Nanobody design against a plasmid stabilization protein

The target is a plasmid stabilization protein from the Chryseobacterium group.

Target sequence: MYIFWTNRAKSDLEILEDFLIENWGFDVLEDFYEILERKISLLENGNLIHQKYEDTEFHKLLVTKHNSIIYEISGNQINLLNMINNFRNPDSNYNLITEK

Starting nanobody, numbered sequentially along the chain: EVQLVESGGGLVQPGGSLRLSCAASGFTSGLLLMSWVRQAPGKGLEWVATISLGSRDKYYVDSVKGRFTISRDNAKKSLYLQMNSLRAEDTAVYYCARKLSFRGVRTGEVNIAHRGQGTLVTVSS

Computed backbone of the complex, before any changes:
């Protein structure tokens, strides 16, 4: 499977990076990147059962206890759509993902 | 699983310019942070530059700041290093590398998980 980062997903990652640097420093950001790379590798290798995100046709990948990636599958490509905060209001996350 | 191939090296005079390229193929999920490192003859590996996935954040070793520019094209799975105002001390084999710890960026310590065969840059009169 090929991994594609949408502009929205890249922007979400950048916002999270800034938050981690400002509040916790570069060592925490490094730890986050190591986890993120490992989780994305599971999608690319196809060794993972895709979990549905709520009642949508989208899927959810748990990255850390605080953050998940929302993605869709299109042929041999996985499109990463968003990064969300797992503890934010579920309706807020749902509306952000399902709105144009 | 990822393969990295560097190109664009060559012989150039001091003050000259070169543009290095790195092409990635295979499974590329680990191409979040990408770096250039180099190895001068008889020396260890030296970190040169790192770029974030979105290209917003770019980091350079002090000796190349203002002269080198790192960039990437995620659609082409490619990493680039534009080298201007080259000096004799820039002579090295240059490698692209997937991920380098931020500790290495801050301390100069190099720990790379995967790299290509490298491309030789020789800066000489």
């Amino acid at each position: 499977m090929y991994i594609f980062w949408t502009n929205r997903a890249k922007s979400d990652l950048e916002i999270l990076e800034d938050f981690l640097i400002e509040n916790w420093g570069f060592d925490v950001l490094e730890d986050f990147y190591e986890i993120l790379e490992r989780k994305i590798s599971l999608l690319e290798n196809g060794n993972l059962i895709h979990q549905k995100y709520e009642d949508t046709e989208f899927h959810k990948l748990l990255v850390t206890k605080h953050n998940s990636i929302i993605y869709e599958i299109s042929g041999n490509q996985i499109n990463l759509l968003n990064m969300i905060n797992n503890f934010r209001n579920p309706d807020s996350n749902y509306n952000l993902i399902t709105e144009k | 699983e990822v393969q990295l191939v560097e190109s664009g090296g060559g012989l150039v005079q001091p003050g000259g310019s070169l543009r290095l390229s790195c092409a990635a193929s295979g499974f590329t999920s680990g191409l979040l942070l990408m770096s250039w490192v180099r190895q001068a003859p008889g020396k260890g590996l030296e970190w040169v530059a790192t770029i974030s996935l979105g290209s917003r954040d770019k980091y350079y070793v002090d000796s190349v700041k203002g002269r080198f520019t790192i960039s990437r094209d995620n659609a082409k799975k490619s990493l680039y290093l534009q080298m201007n105002s080259l000096r004799a001390e820039d002579t090295a084999v240059y490698y692209c590398a997937r991920k380098l710890s931020f500790r290495g960026v801050r301390t100069g310590e190099v720990n790379i998980a995967h790299r290509g065969q490298g491309t030789l840059v020789t800066v000489s009169s």

All structures and binding effects described here are computed predictions, not measurements.

1. How do T28Y, S29F and F102K together affect the binder's recognition of the target? Predicted recognition suffers, and the starting design remains the current lead. Binder Thr28 and Ser29 in CDR1 originally hydrogen-bond to target Glu44, while Phe102 in CDR3 rests against target Phe26, Leu29 and Glu30. The variant cannot be placed reliably, so its contacts are unknown. Crowding in CDR1 and a charge on a partly hydrophobic patch are both possible causes.

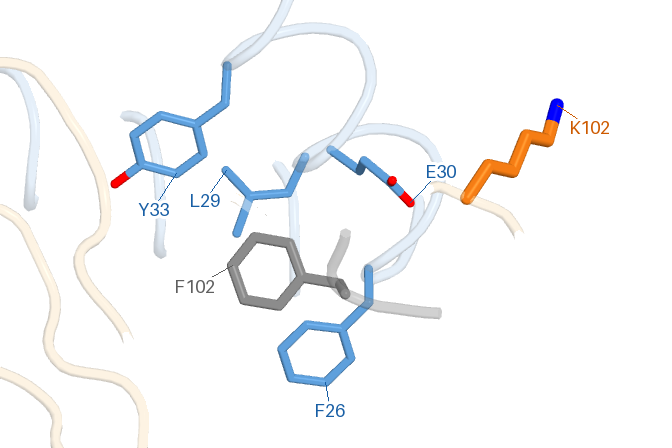
F102K overlaid on the earlier pose, with the old side chain gray, the new one orange, and target Phe26, Leu29, Glu30 and Tyr33 blue. Dashes in these pictures mark polar contacts in a single prediction; the text counts only contacts that most of the models share.

2. Do S29R and K99R compromise binding relative to the current lead? Yes, they are predicted to compromise it, and both are dropped. Binder Ser29 lies against target Ile40 and Glu44, and Lys99 in CDR3 against target Glu37. Arginine might seem a natural partner for these glutamates, but the model finds no dependable arrangement for the variant.

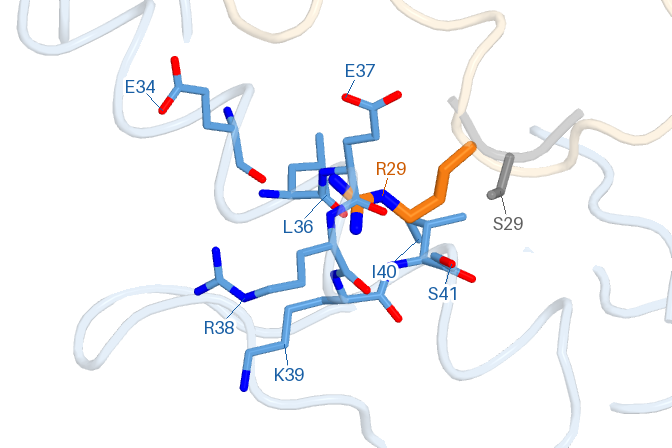
S29R overlaid on the earlier pose, with target residues including Leu36, Glu37 and Ile40.

3. If G54T and L100H go into the binder, is the complex more or less stable? It is modelled as more stable, and this variant becomes the current lead. In CDR2, Gly54 only grazes target Lys10 and Glu14, whereas threonine packs against both and hydrogen-bonds to Glu14. In CDR3, Leu100 has no lasting contact, but histidine reaches target Glu30. Each mutation brings a polar group to an acidic surface, and either could account for the gain.

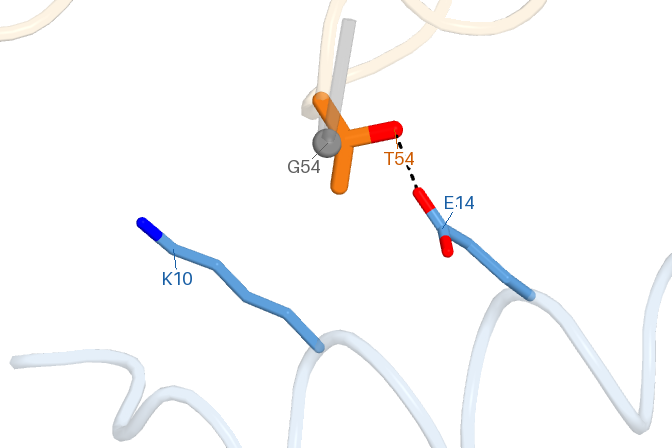
G54T beside target Lys10 and Glu14.

4. What do D57V and F102L do to recognition of the target? Predicted recognition improves, and both are carried forward. Binder Asp57 in CDR2 holds a negative charge near target Glu17; valine removes that charge and nestles against target Glu17 and Leu29. Binder Leu102 keeps the phenylalanine's contacts with target Phe26 and Glu30 and also reaches Leu29 and Tyr33. Less repulsion and a better hydrophobic fit may both contribute.

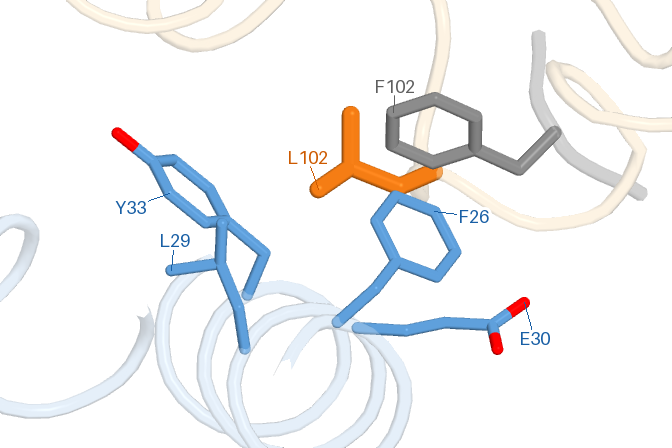
F102L among target Phe26, Leu29, Glu30 and Tyr33, with the old binder overlaid on the new pose.

5. Does S101G compromise binding relative to the current lead? No, it is a predicted improvement and is kept. Ser101 in CDR3 touches target Glu34, whereas glycine makes a backbone hydrogen bond to target Glu37, perhaps because losing the side chain frees the loop to adjust. Binder Ser52 also gains a hydrogen bond to target Glu17, although binder Arg98 loses its salt bridge to target Glu37.

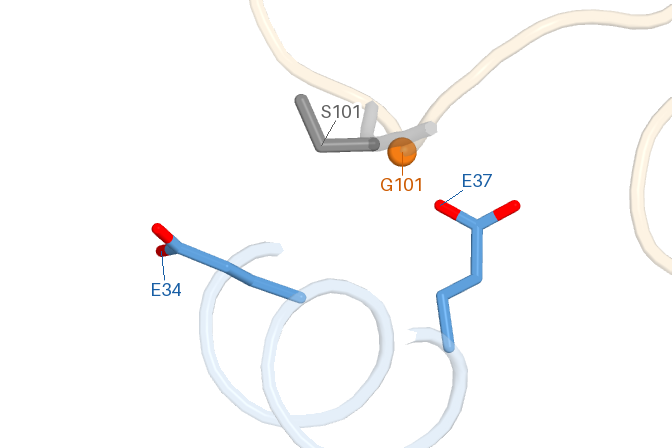
S101G with target Glu34 and Glu37.

6. Would G30S and L31D make the complex more or less stable? It is predicted to be much less stable, so the pair is discarded. In CDR1, residue 30 only brushes the target before and after, and residue 31 makes no sustained contact in either form. Binder Ser52 loses its hydrogen bond to target Glu17, but the contacts at the mutated sites do not explain so large a drop.

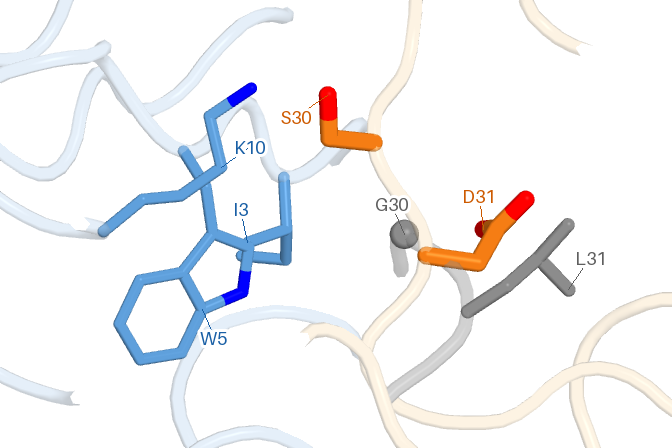
G30S and L31D with target Ile3, Trp5 and Lys10.

7. How does G30S alone affect recognition? It looks essentially the same in the model, and the current lead stays. Where glycine skims target Ile3, binder Ser30 forms a backbone-to-backbone hydrogen bond with it and leans on target Trp5, for no net benefit. This points to L31D as the damaging mutation in round 6, possibly through an altered loop shape or added negative charge near an acidic target.

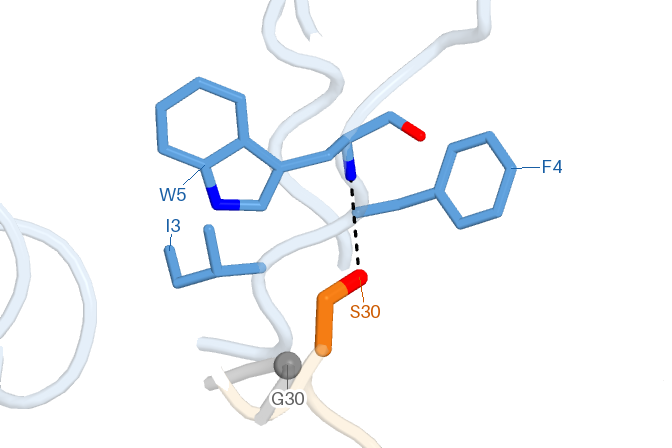
G30S beside target Ile3, Phe4 and Trp5.

8. Does pairing G30S with K99L compromise binding? Yes, computed binding weakens, and the pair is set aside. Binder residue 30 stays in faint contact with target Ile3, while the lysine's marginal contact with target Glu37 disappears with leucine. The more telling losses may be nearby in CDR3, where Gly101 gives up its hydrogen bond to target Glu37 and Leu102 leaves target Leu29.

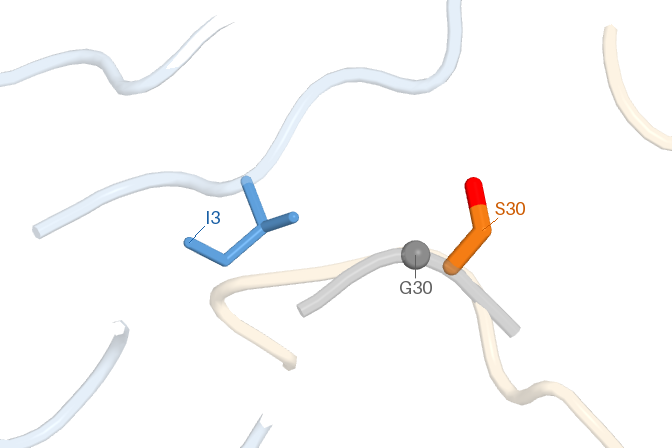
G30S next to target Ile3.

9. If K99L goes in by itself, is the complex more or less stable? The prediction is far less stable, and the current lead holds. Both lysine and leucine scarcely meet target Glu37. Once again, however, binder Gly101 loses its bond to that glutamate and binder Leu102 leaves target Leu29, suggesting that position 99 acts indirectly through the shape of CDR3.

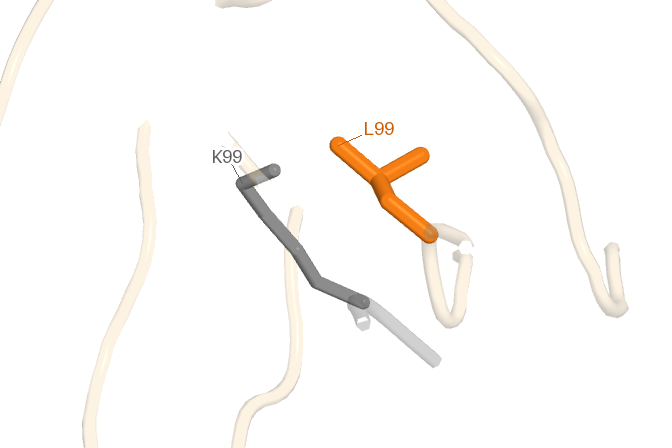
K99L with the old binder overlaid on the new pose and no target residue near enough to draw.

10. What is the effect of S29H on recognition? Modelled recognition suffers, so serine stays. In the current lead, binder Ser29 sits lightly among target Ile3, Trp5, Ile40 and Glu44. Histidine makes a backbone hydrogen bond to target Glu44, but binder Ser52 and Arg56 lose contacts with target Glu17. Accommodating the ring in CDR1 may disturb the seating of CDR2.

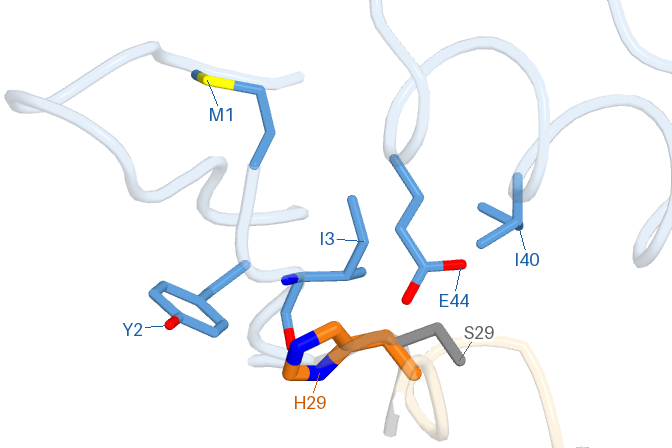
S29H with target Met1, Tyr2, Ile3, Ile40 and Glu44.

11. Do L32W and V105A compromise binding relative to the current lead? Yes, the predicted loss is large, and neither is kept. Leu32 in CDR1 fits against target Trp5, Leu36 and Glu37. Tryptophan trades Trp5 for target Tyr33 and hydrogen-bonds to Glu37, but the binder shifts and its Thr28 loses a backbone bond to target Ile3. In CDR3, alanine forfeits valine's contact with target Phe26. Excess bulk at one site and too little at the other could both matter.

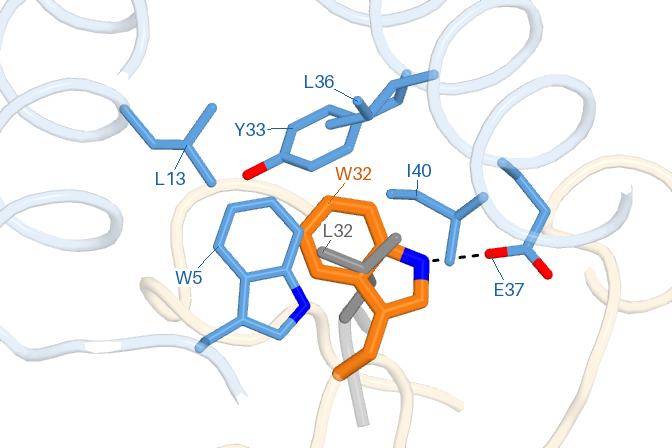
L32W among target Trp5, Leu13, Tyr33, Leu36, Glu37 and Ile40.

12. With L33D and L102F, would the complex be more or less stable? It is expected to be much less stable, and both leucines stay. Binder Leu33 in CDR1 and Leu102 in CDR3 both rest on target Tyr33, and the variant yields no trustworthy pose. Aspartate is a likely suspect, since it puts charge against an aromatic ring and earlier designs dock with Phe102, but this round does not separate the two mutations.

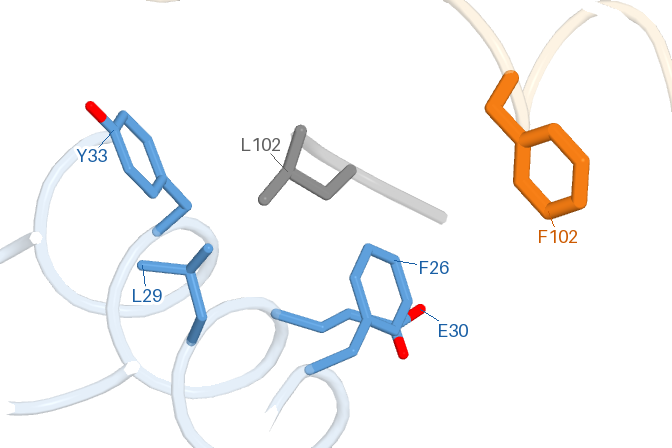
L102F overlaid on the earlier pose, with target Phe26, Leu29, Glu30 and Tyr33.

13. How well does the binder recognise the target with F27S and T54I? Predicted recognition suffers badly, and the current lead is unchanged. In CDR1, Phe27 hardly reaches target Tyr2; serine hydrogen-bonds to target Glu44, while neighbouring Thr28 loses its bonds to target Ile3 and Glu44. Binder Ile54 still meets target Glu14 and Glu17, but exchanges target Leu13 for Lys10 and lacks threonine's hydrogen bond to Glu17. The damage could come from either loop.

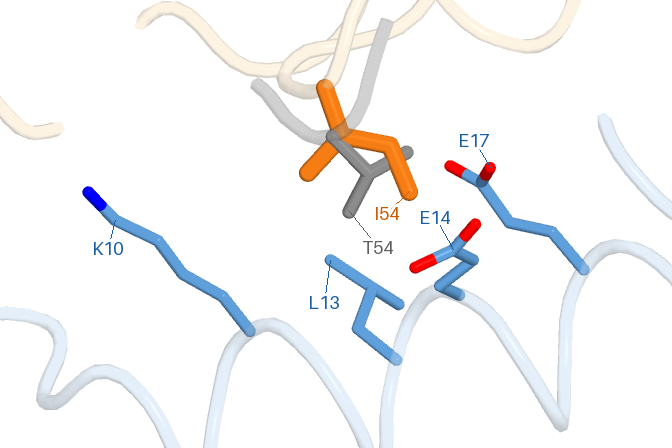
T54I beside target Lys10, Leu13, Glu14 and Glu17.

14. Is binding compromised by T54G and R56A? Yes, computed binding falls sharply, and both are rejected. Glycine only skims the target helix where binder Thr54 packs and hydrogen-bonds. Binder Ala56 makes a backbone hydrogen bond to target Glu17 but cannot replace arginine's salt bridge to target Asp18. Together, the losses suggest that CDR2 needs side chains able to reach this acidic helix.

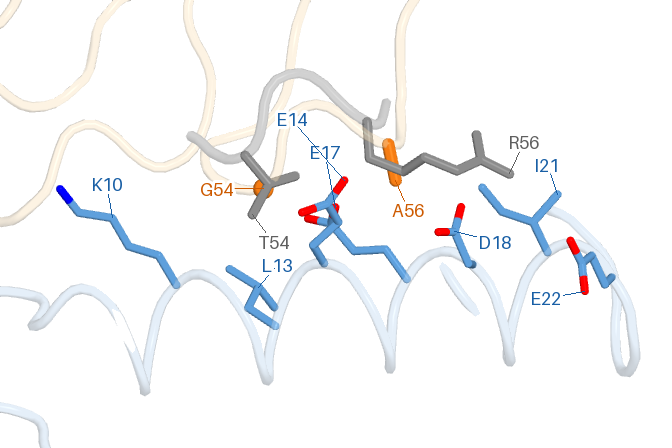
T54G and R56A with target residues including Leu13, Glu14, Glu17 and Asp18.

15. If T28M and L32W go in, is the complex more or less stable? It is modelled as far less stable, so neither goes forward. Binder Thr28 packs against target Tyr2 and bonds to target Ile3 and Glu44, whereas methionine holds no lasting contact. Binder Trp32 keeps target Trp5 and Glu37 but swaps Leu36 for Tyr33. Both variants containing L32W fare poorly, which casts suspicion on its bulk, although neither tests it alone.

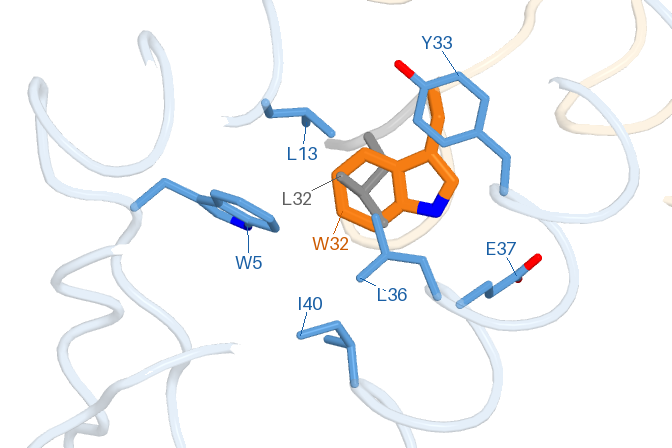
L32W with target Trp5, Leu13, Tyr33, Leu36, Glu37 and Ile40.

16. What happens to recognition with G30S, K99L and G104A together? It improves in the model, and all three enter the current lead. Binder residues 30 and 99 remain in marginal contact, and Ala104 in CDR3 loses glycine's faint touch on target Glu30. However, binder Arg106 gains a salt bridge to that glutamate, and binder Gly101 keeps its bond to target Glu37. Only G104A distinguishes this variant from round 8, so it makes the difference in this background, perhaps by restricting CDR3 to a favorable shape.

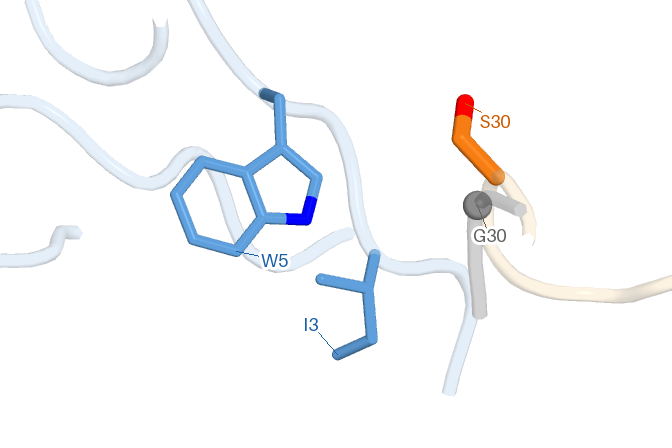
G30S near target Ile3 and Trp5.

17. Do R56A, V57D and G101S compromise binding relative to the current lead? Yes, they are predicted to compromise it severely, and none is kept. Binder Ala56 loses the salt bridge to target Asp18, and binder Asp57 replaces valine's packing with a negative charge near target Glu17 and Asp18. Binder Ser101 returns to target Glu34, without the backbone bond to Glu37. Each loss agrees with earlier rounds, though their shares are unknown.

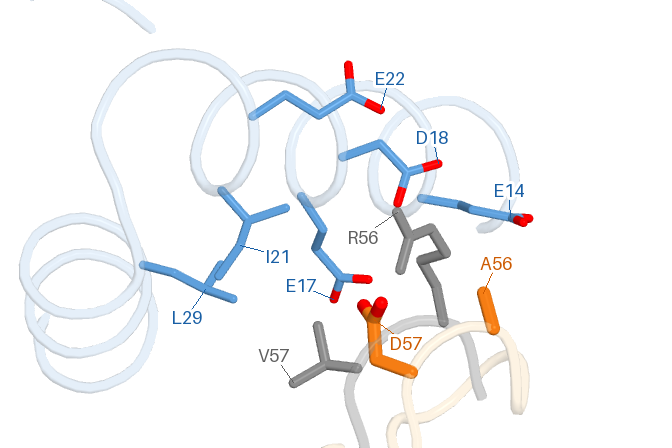
R56A and V57D with target residues including Glu14, Glu17, Asp18 and Leu29.

The best design overall comes from round 16 and is predicted to bind far better than the start, with a confidently modelled interface. It carries G30S, G54T, D57V, K99L, L100H, S101G, F102L and G104A.

Final sequence: EVQLVESGGGLVQPGGSLRLSCAASGFTSSLLLMSWVRQAPGKGLEWVATISLTSRVKYYVDSVKGRFTISRDNAKKSLYLQMNSLRAEDTAVYYCARLHGLRAVRTGEVNIAHRGQGTLVTVSS

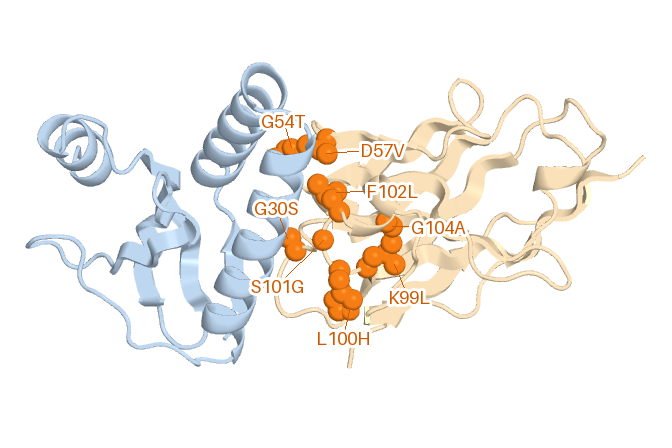
The final complex, with the target pale blue, the binder pale orange and side chains that differ from the start as orange spheres.

Along the target's acidic Glu14, Glu17 and Asp18, the predictions favor a CDR2 with small hydrogen-bonding side chains at 52 and 54, a positive arginine at 56 and an uncharged valine at 57. Around target Phe26, Leu29 and Tyr33, they favor hydrophobic packing from binder Leu33, Tyr59, Leu102 and Val105. Binder Leu32 and Leu53 cover target Trp5, while compact, polar Thr28 and Ser29 in CDR1 engage target Ile3 and Glu44.

In CDR3, the predictions favor glycine at 101, whose backbone bonds to target Glu37, and arginine at 106 opposite target Glu30. Leucine at 99 fares well only in the variant that also has Ala104. They argue against aspartate at binder positions 31 and 57 and histidine at 29, and, less certainly because other mutations accompany them, against aspartate at 33, lysine at 102 and bulkier side chains at 28 and 32.